The binder, a 121-residue nanobody, covered a surface of helices and loops on a bacterial non-canonical purine NTP pyrophosphatase. A helix near the target's N-terminus presented glutamates, a loop offered prolines and aromatic rings, and a helical stretch near the C-terminus added acidic and aromatic side chains.

Target sequence: MKVLLASGNPGKIEEYTKFLSEAGIEIETLKSLDIKNGFEERGQTFTENAQGKAIYYYQIAKIPTIAEDSGLEIDYLNGEPGVKSRRWLGYTLSDEEALRLLKEKIQHIPPNKRSARFTAVTCLVKSEKEIHTVHHAITGQLTDEVNKYFPPGFPYRALFIENTFRKYLMDLSEDEYSQINHRKKNIEEIIKYL

Starting binder: QVQLQESGGGLVQPGGSLRLSCAASGFTISDVSMSWVRQAPGEGREWVSVIWSVDGDTYYVDSVKGRFTIARDNVKNTLYLLMDSLKSDDTAVYYCAKNRAGWPILSIEYWGQGTQVTVSS

A model of the two together, with the target as the first chain:
């Protein structure tokens, strides 16, 4: 079975490919199918963006299609940056600018009100009449102490302590991250429909 | 057995160039994401660059954008870091790293021994 992963984010593509291939599912990418059409995210929620993207690329490729929208949500800021997070992480601000901005915003949040989460919404369009949407989140607390050991393109992880093990995400062992990995949980649910 | 062996470091003047090489064995370099990570004297590690296995996209820390280029040669099974316009702040031990496939995002599975780069006038 072939599934289109409608993402331009190589980290997401690697993560989805790992878990889907372990289930015997073959992955196509926008690049492997030479799909050059862009998708304009106009939704107000992760769900609207994930569903819109999956439907759009399903109509082009005519095979089962998976799409995701994800980002950081800060409770004190009414869920900001939310759907805007993805545009910040790789393409709008430098990593240093993004860290500086977030650190400045944290200073105006009371220390006991710094709850936040990384949310991922995954949508599968299996056919014109079969659409599945799932979501999970890694919950945590913002901190004002930067962990400079973070991968390029993921600056917000430098200021986030997850709630289960009380560690920066980059400090988790593989087993620890596997227990909280929101994207892995979405994939495990989505595989059931394939 | 996975092995990563770096070479090409050395002493260079500001504005100079170097090419770091990382010969890989025990795995196919194009099957996984690969990274360069550096550690300056007395400091923590800094992720310098990534080349993703999927689509071959590259990412760089802001301080090296436009000056450094990560590349791989799949025939020689070798990763490169092309460093131009070197600054004293680039002085560090540079490690080649094999990323763990698929997760945690960019977690490192194997490290090379490191090669010293010193930028001094």
């Amino acid at each position: 079975m072939k599934v289109l992963l409608a993402s331009g984010n190589p980290g997401k593509i690697e993560e989805y490919t790992k878990f889907l291939s372990e289930a015997g599912i073959e992955i196509e990418t926008l690049k492997s199918l030479d799909i050059k059409n862009g998708f304009e995210e106009r939704g107000q929620t992760f769900t609207e963006n994930a569903q819109g993207k999956a439907i759009y690329y399903y109509q082009i490729a005519k095979i089962p299609t998976i799409a995701e929208d994800s980002g950081l949500e800060i409770d004190y800021l009414n869920g900001e940056p939310g759907v805007k997070s993805r545009r910040w992480l790789g393409y709008t601000l430098s990593d240093e600018e993004a860290l500086r901005l977030l650190k400045e915003k944290i200073q105006h949040i009371p220390p006991n009100k710094r709850s936040a989460r990384f949310t991922a919404v995954t949508c599968l369009v299996k056919s014109e009449k079969e659409i599945h949407t799932v979501h999970h989140a890694i919950t945590g607390q913002l901190t004002d102490e930067v962990n400079k050991y973070f991968p390029p393109g993921f600056p917000y992880r430098a200021l986030f302590i997850e709630n289960t093990f009380r560690k920066y995400l980059m400090d988790l062992s593989e087993d620890e991250y596997s227990q909280i990995n929101h994207r892995k949980k979405n994939i495990e649910e989505i595989i059931k429909y394939l | 057995q996975v092995q990563l062996q770096e070479s090409g470091g050395g002493l260079v003047q500001p504005g100079g160039s170097l090419r770091l090489s990382c010969a890989a064995s025990g795995f196919t370099i194009s099957d996984v994401s690969m990274s360069w990570v550096r550690q300056a004297p007395g400091e923590g590690r800094e992720w310098v660059s990534v080349i993703w296995s999927v689509d071959g996209d590259t990412y760089y820390v802001d301080s090296v954008k436009g000056r450094f280029t990560i590349a791989r040669d799949n025939v020689k099974n070798t990763l490169y870091l092309l460093m131009d316009s070197l600054k004293s702040d680039d002085t560090a031990v540079y490690y080649c790293a094999k990323n763990r496939a698929g997760w945690p995002i960019l977690s490192i599975e194997y490290w090379g021994q490191g090669t010293q780069v010193t930028v001094s006038s």

All structures and binding outcomes here were computed predictions, not measurements. Residues are numbered sequentially along each chain, not by an antibody scheme. Each mutant was made from the best design so far, called the reference.

R100G removed a CDR3 side chain that formed a salt bridge with the target's Glu174. Bearing this substitution, the binder was predicted to bind with about unchanged strength, and the reference stayed. The glycine made no lasting contact, which suggested that the salt bridge contributed little.

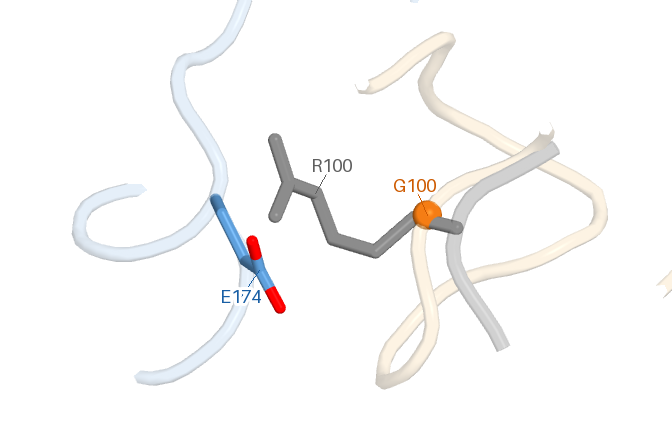
R100G beside target Glu174, with the old side chain gray, the new residue orange and the target blue. The close-ups each come from a single predicted structure, whose polar contacts are dashed; some don't hold up in repeat predictions, and the text doesn't count them.

V54W enlarged a CDR2 valine that rested against the target's Ile13 and Glu14. The sequence containing it bound more loosely in the model and was dropped. No reliable pose emerged, so crowding of the helix by tryptophan was only a possible explanation.

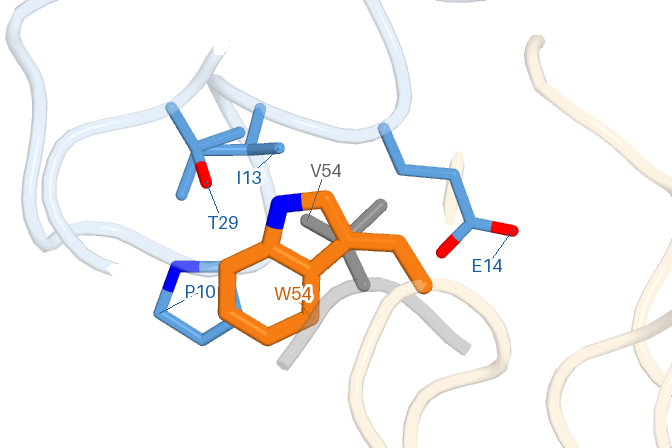
V54W with target Pro10, Ile13, Glu14 and Thr29.

W52Y replaced a CDR2 tryptophan lying over the target's Pro10, Gly11 and Glu14. This variant was a stronger predicted binder and became the reference. The tyrosine kept Pro10 and Glu14, while binder Asp55 reached target Thr29. A smaller ring may have fitted the start of the helix more easily.

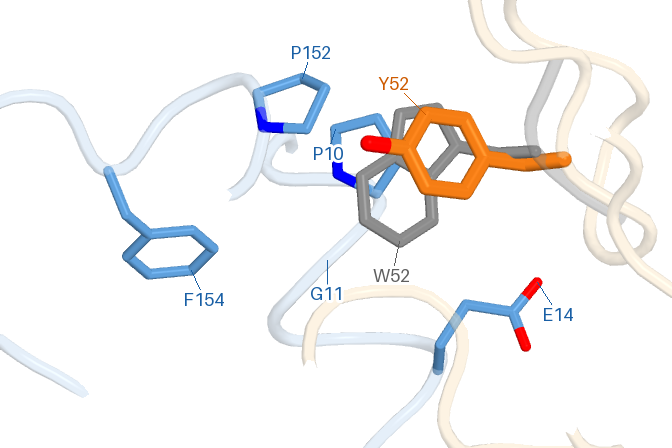
W52Y with target Pro10, Gly11, Glu14, Pro152 and Phe154.

D55E and G102N came together. Binder Asp55 had hydrogen-bonded to target Thr29 and Lys31, and Gly102 in CDR3 had grazed target Glu14, Glu15 and Lys18. The modelled complex was likely no tighter or looser, and neither substitution was kept. The glutamate held Thr29 but lost the backbone bond to Lys31, and the asparagine met Lys18 and bonded to target Glu174. Binder Ser33 lost its bond to Glu14, so gains and losses may have cancelled.

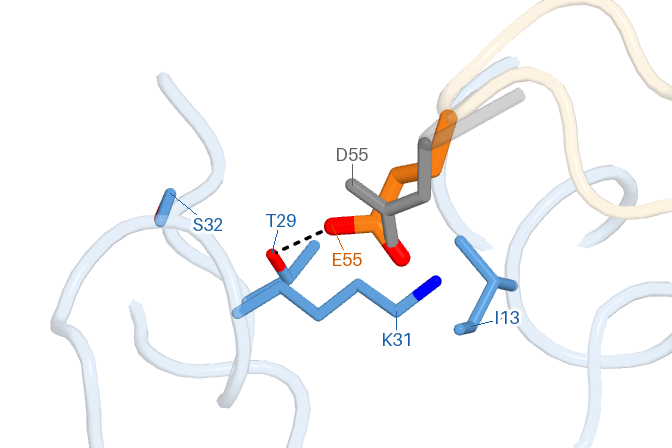
D55E with target Ile13, Thr29, Lys31 and Ser32.

S107G trimmed a CDR3 serine that had no persistent target contact. With this substitution, predicted binding strength was essentially unchanged, and the reference stood. The glycine brushed target Met170 and binder Trp47 gained target Phe150, apparently to little effect.

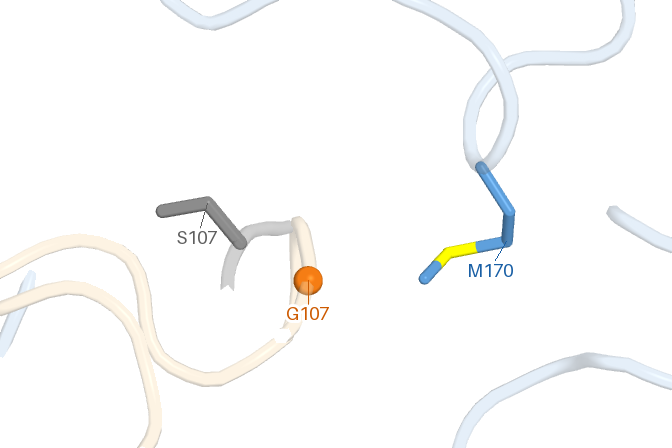
S107G beside target Met170.

D57S altered a CDR2 aspartate that touched the target's Pro10 and formed a salt bridge with its Lys31. The sequence bound with similar computed tightness and was not retained. The serine only skimmed Pro10, and binder Asp55 lost contacts, but closer packing of binder Tyr52 and Val54 against the helix may have compensated.

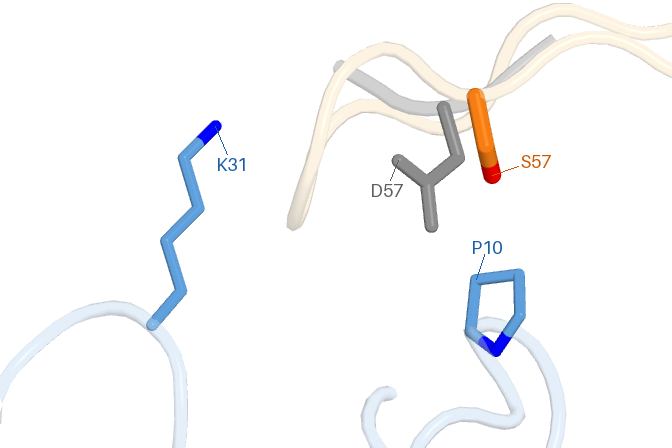
D57S with target Pro10 and Lys31.

S33H replaced the CDR1 serine that hydrogen-bonded to target Glu14. The variant was a weaker predicted binder, so serine stayed. Histidine made the same bond, but binder Val54 lost target Ile13 and Glu14, suggesting that the bulkier ring displaced the neighbouring CDR2.

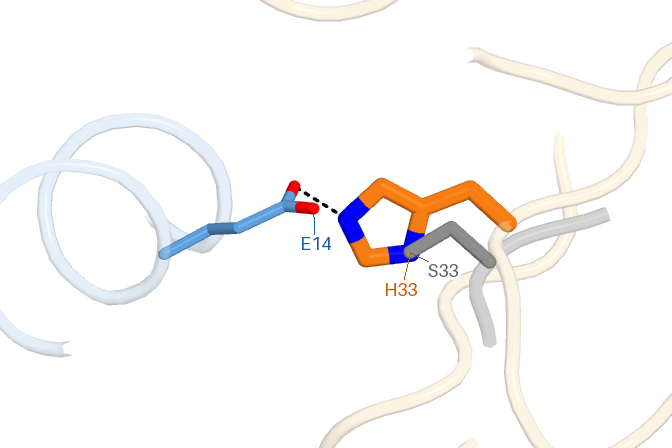
S33H beside target Glu14.

Y52S removed the binder's ring from target Pro10 and Glu14. The complex was predicted to be far looser than with the reference, and the mutant was discarded. It could not be placed with confidence, but serine was presumably too small to cover the surface that either aromatic residue had.

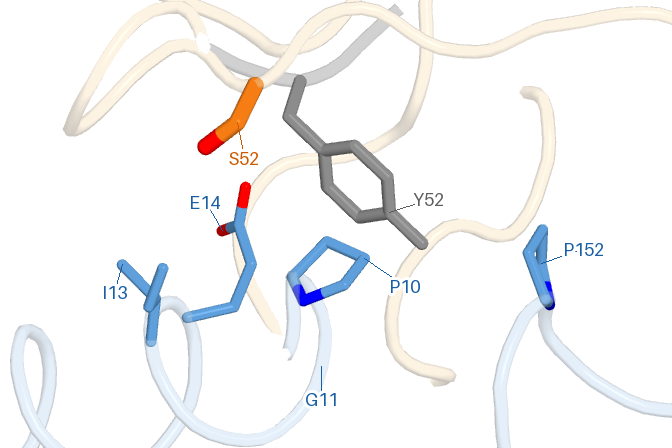
Y52S with target Pro10, Gly11, Ile13, Glu14 and Pro152.

P104N changed a CDR3 proline that lay against target Glu14. Bearing it, the binder was expected to bind about as strongly, and proline remained. The asparagine lay against target Tyr177, while binder Ile105 traded target Phe154 for Glu14. The loop seemed able to rearrange at little cost.

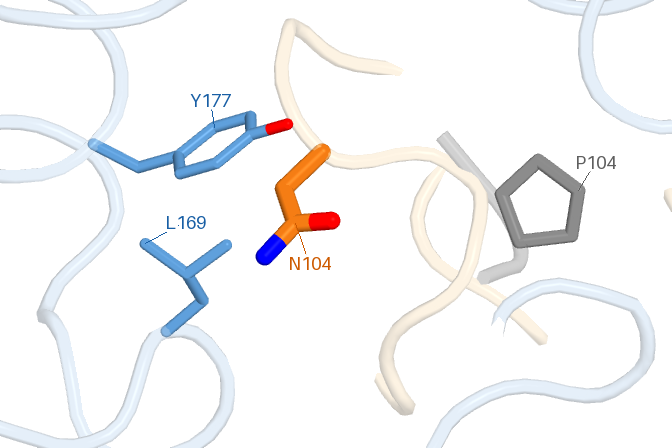
P104N with target Leu169 and Tyr177, the old binder laid onto the new pose.

I105R put a positive charge in place of a CDR3 isoleucine that contacted target Glu15, Pro151 and Phe154. This sequence was predicted to bind more loosely and was set aside. The arginine left those partners for target Met170, and binder Trp103 lost target Lys18 and Glu174. Its length, or its charge near the target's Arg157, may have kept it out of the site.

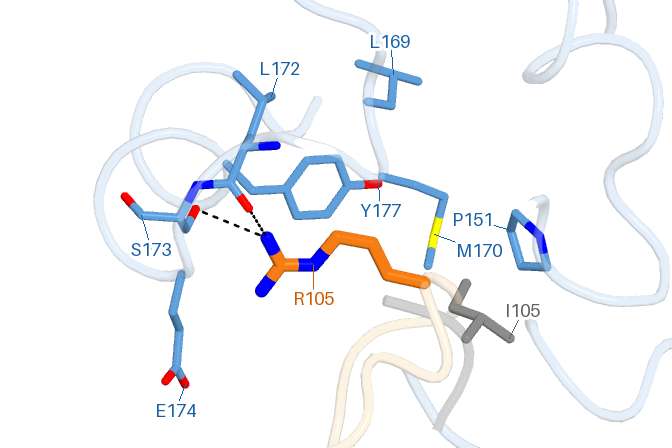
I105R with target Pro151, Leu169, Met170, Glu174 and Tyr177.

I105H exchanged the same isoleucine, against target Glu15, Pro151 and Phe154, for a polar ring. The variant was an about equally effective binder in the model and was not adopted. Histidine kept Pro151 and Phe154 and touched target Gly11, so the site apparently did not require a purely hydrophobic residue.

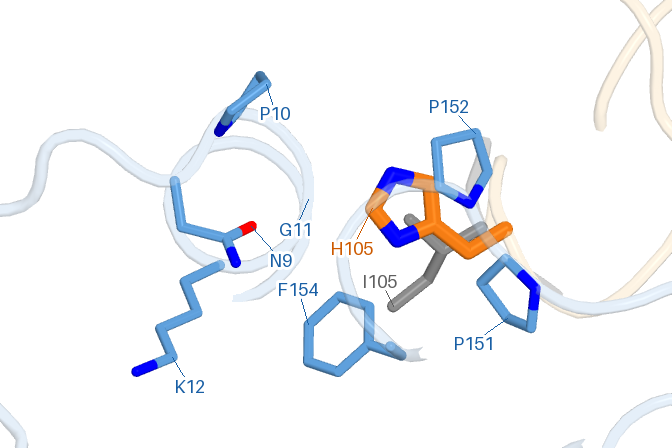
I105H with target Gly11, Pro151, Phe154 and their neighbours.

I105D and S107G paired an acid at that isoleucine's site with removal of the serine side chain that had no steady partner. The computed complex was likely tighter, and both substitutions entered the reference. The aspartate touched target Phe154 and made a backbone hydrogen bond with target Arg157, while the glycine grazed target Met170. Elsewhere, binder Asp62 bonded to the backbone of target Asp95, and binder Asp55 lost its hydrogen bonds. Since S107G alone had been neutral, the aspartate probably drove the gain, perhaps helped by the glycine's flexibility.

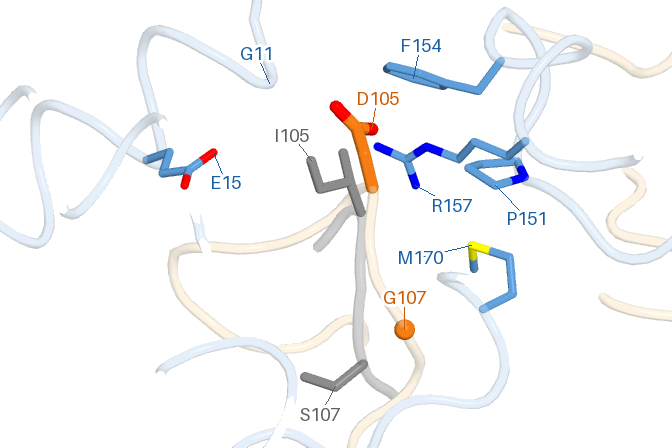
I105D and S107G with target Glu15, Pro151, Phe154, Arg157 and Met170.

P104H put a larger side chain where the binder's proline met target Glu14. With this substitution, the binder was predicted to bind far less strongly, and proline was kept. Histidine touched target Gly11, binder Gly102 lost its backbone bond to Glu14, and binder Trp103 lost its hold on target Glu15. Binder Asp105 gained a salt bridge with target Arg157 but also approached the like-charged Glu15. Unlike asparagine in the earlier reference, histidine seemed to pull CDR3 out of register with the helix.

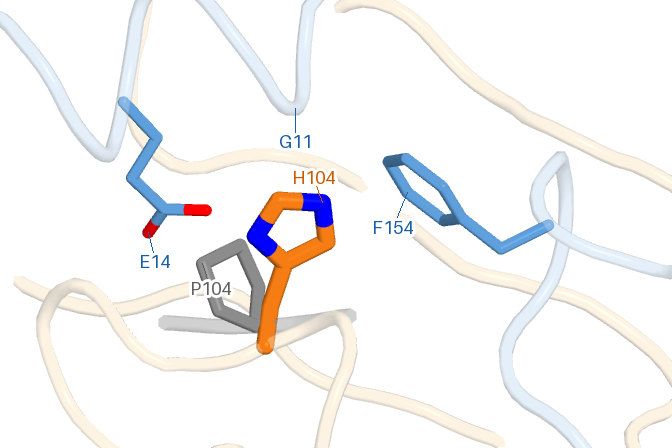
P104H with target Gly11, Glu14 and Phe154.

W103Y replaced a CDR3 tryptophan that hydrogen-bonded to the target's Glu15 and lay among its Phe19, Glu174, Tyr177 and Ser178. The sequence containing it bound more tightly in the model and became the reference. Tyrosine gave up the hydrogen bond and Ser178, kept the other packing and added target Lys18. The smaller ring may have sat more comfortably between the helices.

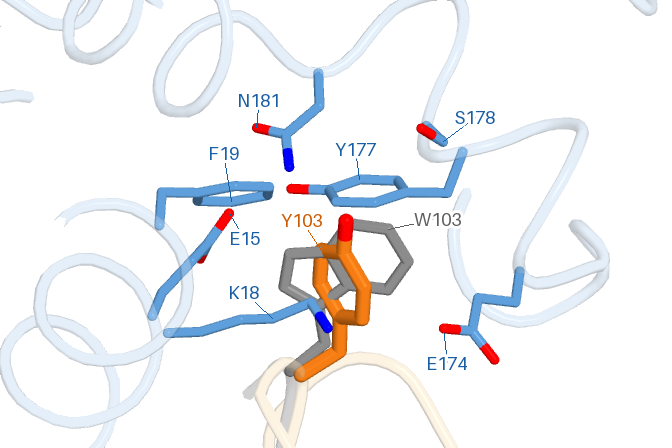
W103Y with target Glu15, Lys18, Phe19, Glu174 and Tyr177.

Y103N took that ring away from target Glu15, Lys18, Phe19, Glu174 and Tyr177. The variant was predicted to be about as effective a binder, and tyrosine stayed. Asparagine made only a hydrogen bond to Glu15. A polar contact could apparently stand in for the packing, so tyrosine's advantage over tryptophan may have come from shedding bulk.

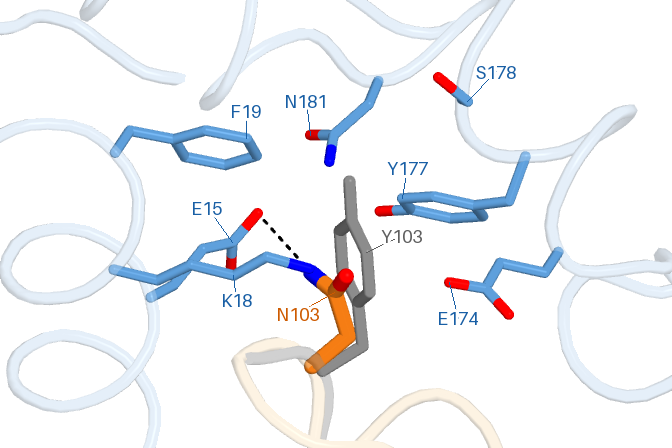
Y103N with target Glu15, Lys18, Phe19, Glu174 and Tyr177.

G102N, this time alone, added a side chain to the glycine whose backbone bonded to target Glu14. The modelled complex was likely looser than with the reference, which was retained. Asparagine again met target Lys18 and Glu174, but the Glu14 bond disappeared. Glycine had not yet formed that bond when G102N was tried with D55E, which might explain the different outcomes.

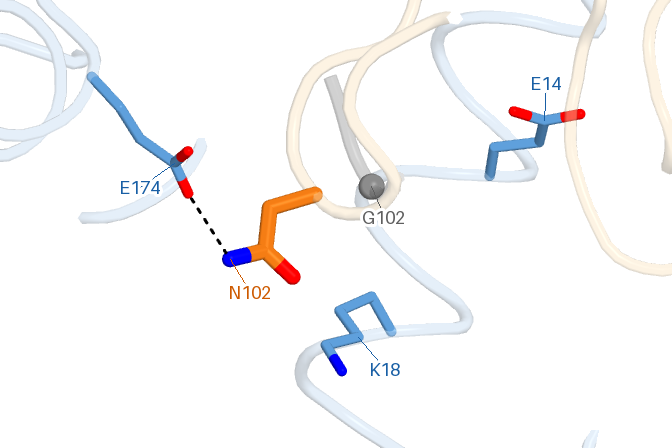
G102N with target Glu14, Lys18 and Glu174.

Y52V and G102M changed both the tyrosine on target Pro10 and Gly11 and the glycine bonded to target Glu14. Bearing the pair, the binder was predicted to bind far less strongly, and neither was kept. There was no dependable pose to inspect. Earlier mutants made both substitutions suspect, but their effects could not be separated.

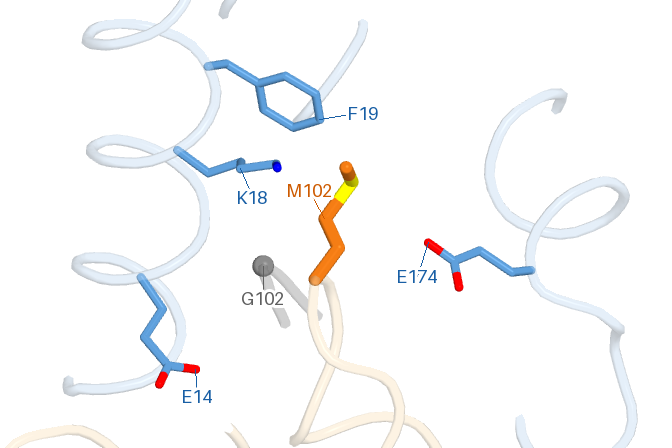
G102M with target Glu14, Lys18, Phe19 and Glu174.

D105M replaced the aspartate that touched target Phe154 and bonded to target Arg157. The sequence was computed to bind more loosely, and aspartate remained. Methionine lay against target Pro151 and Phe154, much as isoleucine had, without the Arg157 bond. Because binder Gly107 was still present, this supported a contribution from the aspartate itself, plausibly as a short acid near a positive charge.

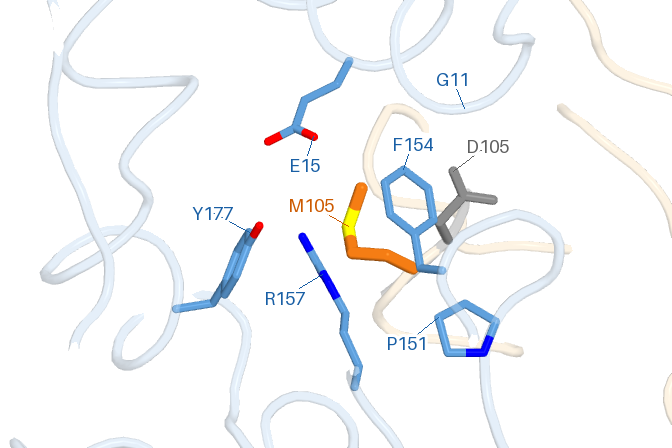
D105M with target Glu15, Pro151, Phe154 and Arg157.

The best design carried W52Y, W103Y, I105D and S107G. It was predicted to bind far better than the starting nanobody, with a confidently modelled interface.

Final binder: QVQLQESGGGLVQPGGSLRLSCAASGFTISDVSMSWVRQAPGEGREWVSVIYSVDGDTYYVDSVKGRFTIARDNVKNTLYLLMDSLKSDDTAVYYCAKNRAGYPDLGIEYWGQGTQVTVSS

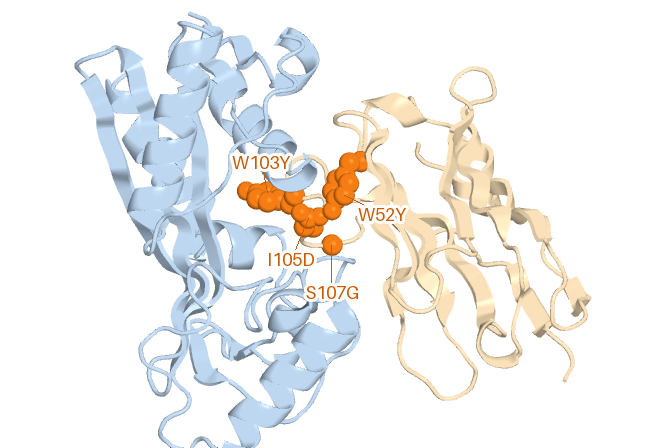
The final complex, with the target pale blue, the binder pale orange and side chains that differ from the start as orange spheres.

The predictions favored a binder fitted closely to the target's N-terminal helix. Binder position 52 called for an aromatic ring over target Pro10 and Gly11, preferably tyrosine. Small binder residues surrounded target Glu14: Ser33, Ser53 and the Gly102 backbone supplied hydrogen bonds, and Val54 and Pro104 supplied packing. In CDR3, aspartate did best at position 105, beside target Phe154 and Arg157, in a loop that also carried Gly107. Position 103 favored tyrosine over tryptophan, with asparagine about as good as tyrosine. The binder's framework residues Arg45 and Trp47 covered the target loop from Tyr149 to Pro152, although their importance was never tested.

The binder's salt bridges from Asp57 and Arg100 could each be removed at little predicted cost. What the predictions disfavored was losing the ring at binder position 52, placing arginine or methionine at 105, introducing histidine at 104, or adding bulk at 33, 54 or, once its backbone bond had formed, 102.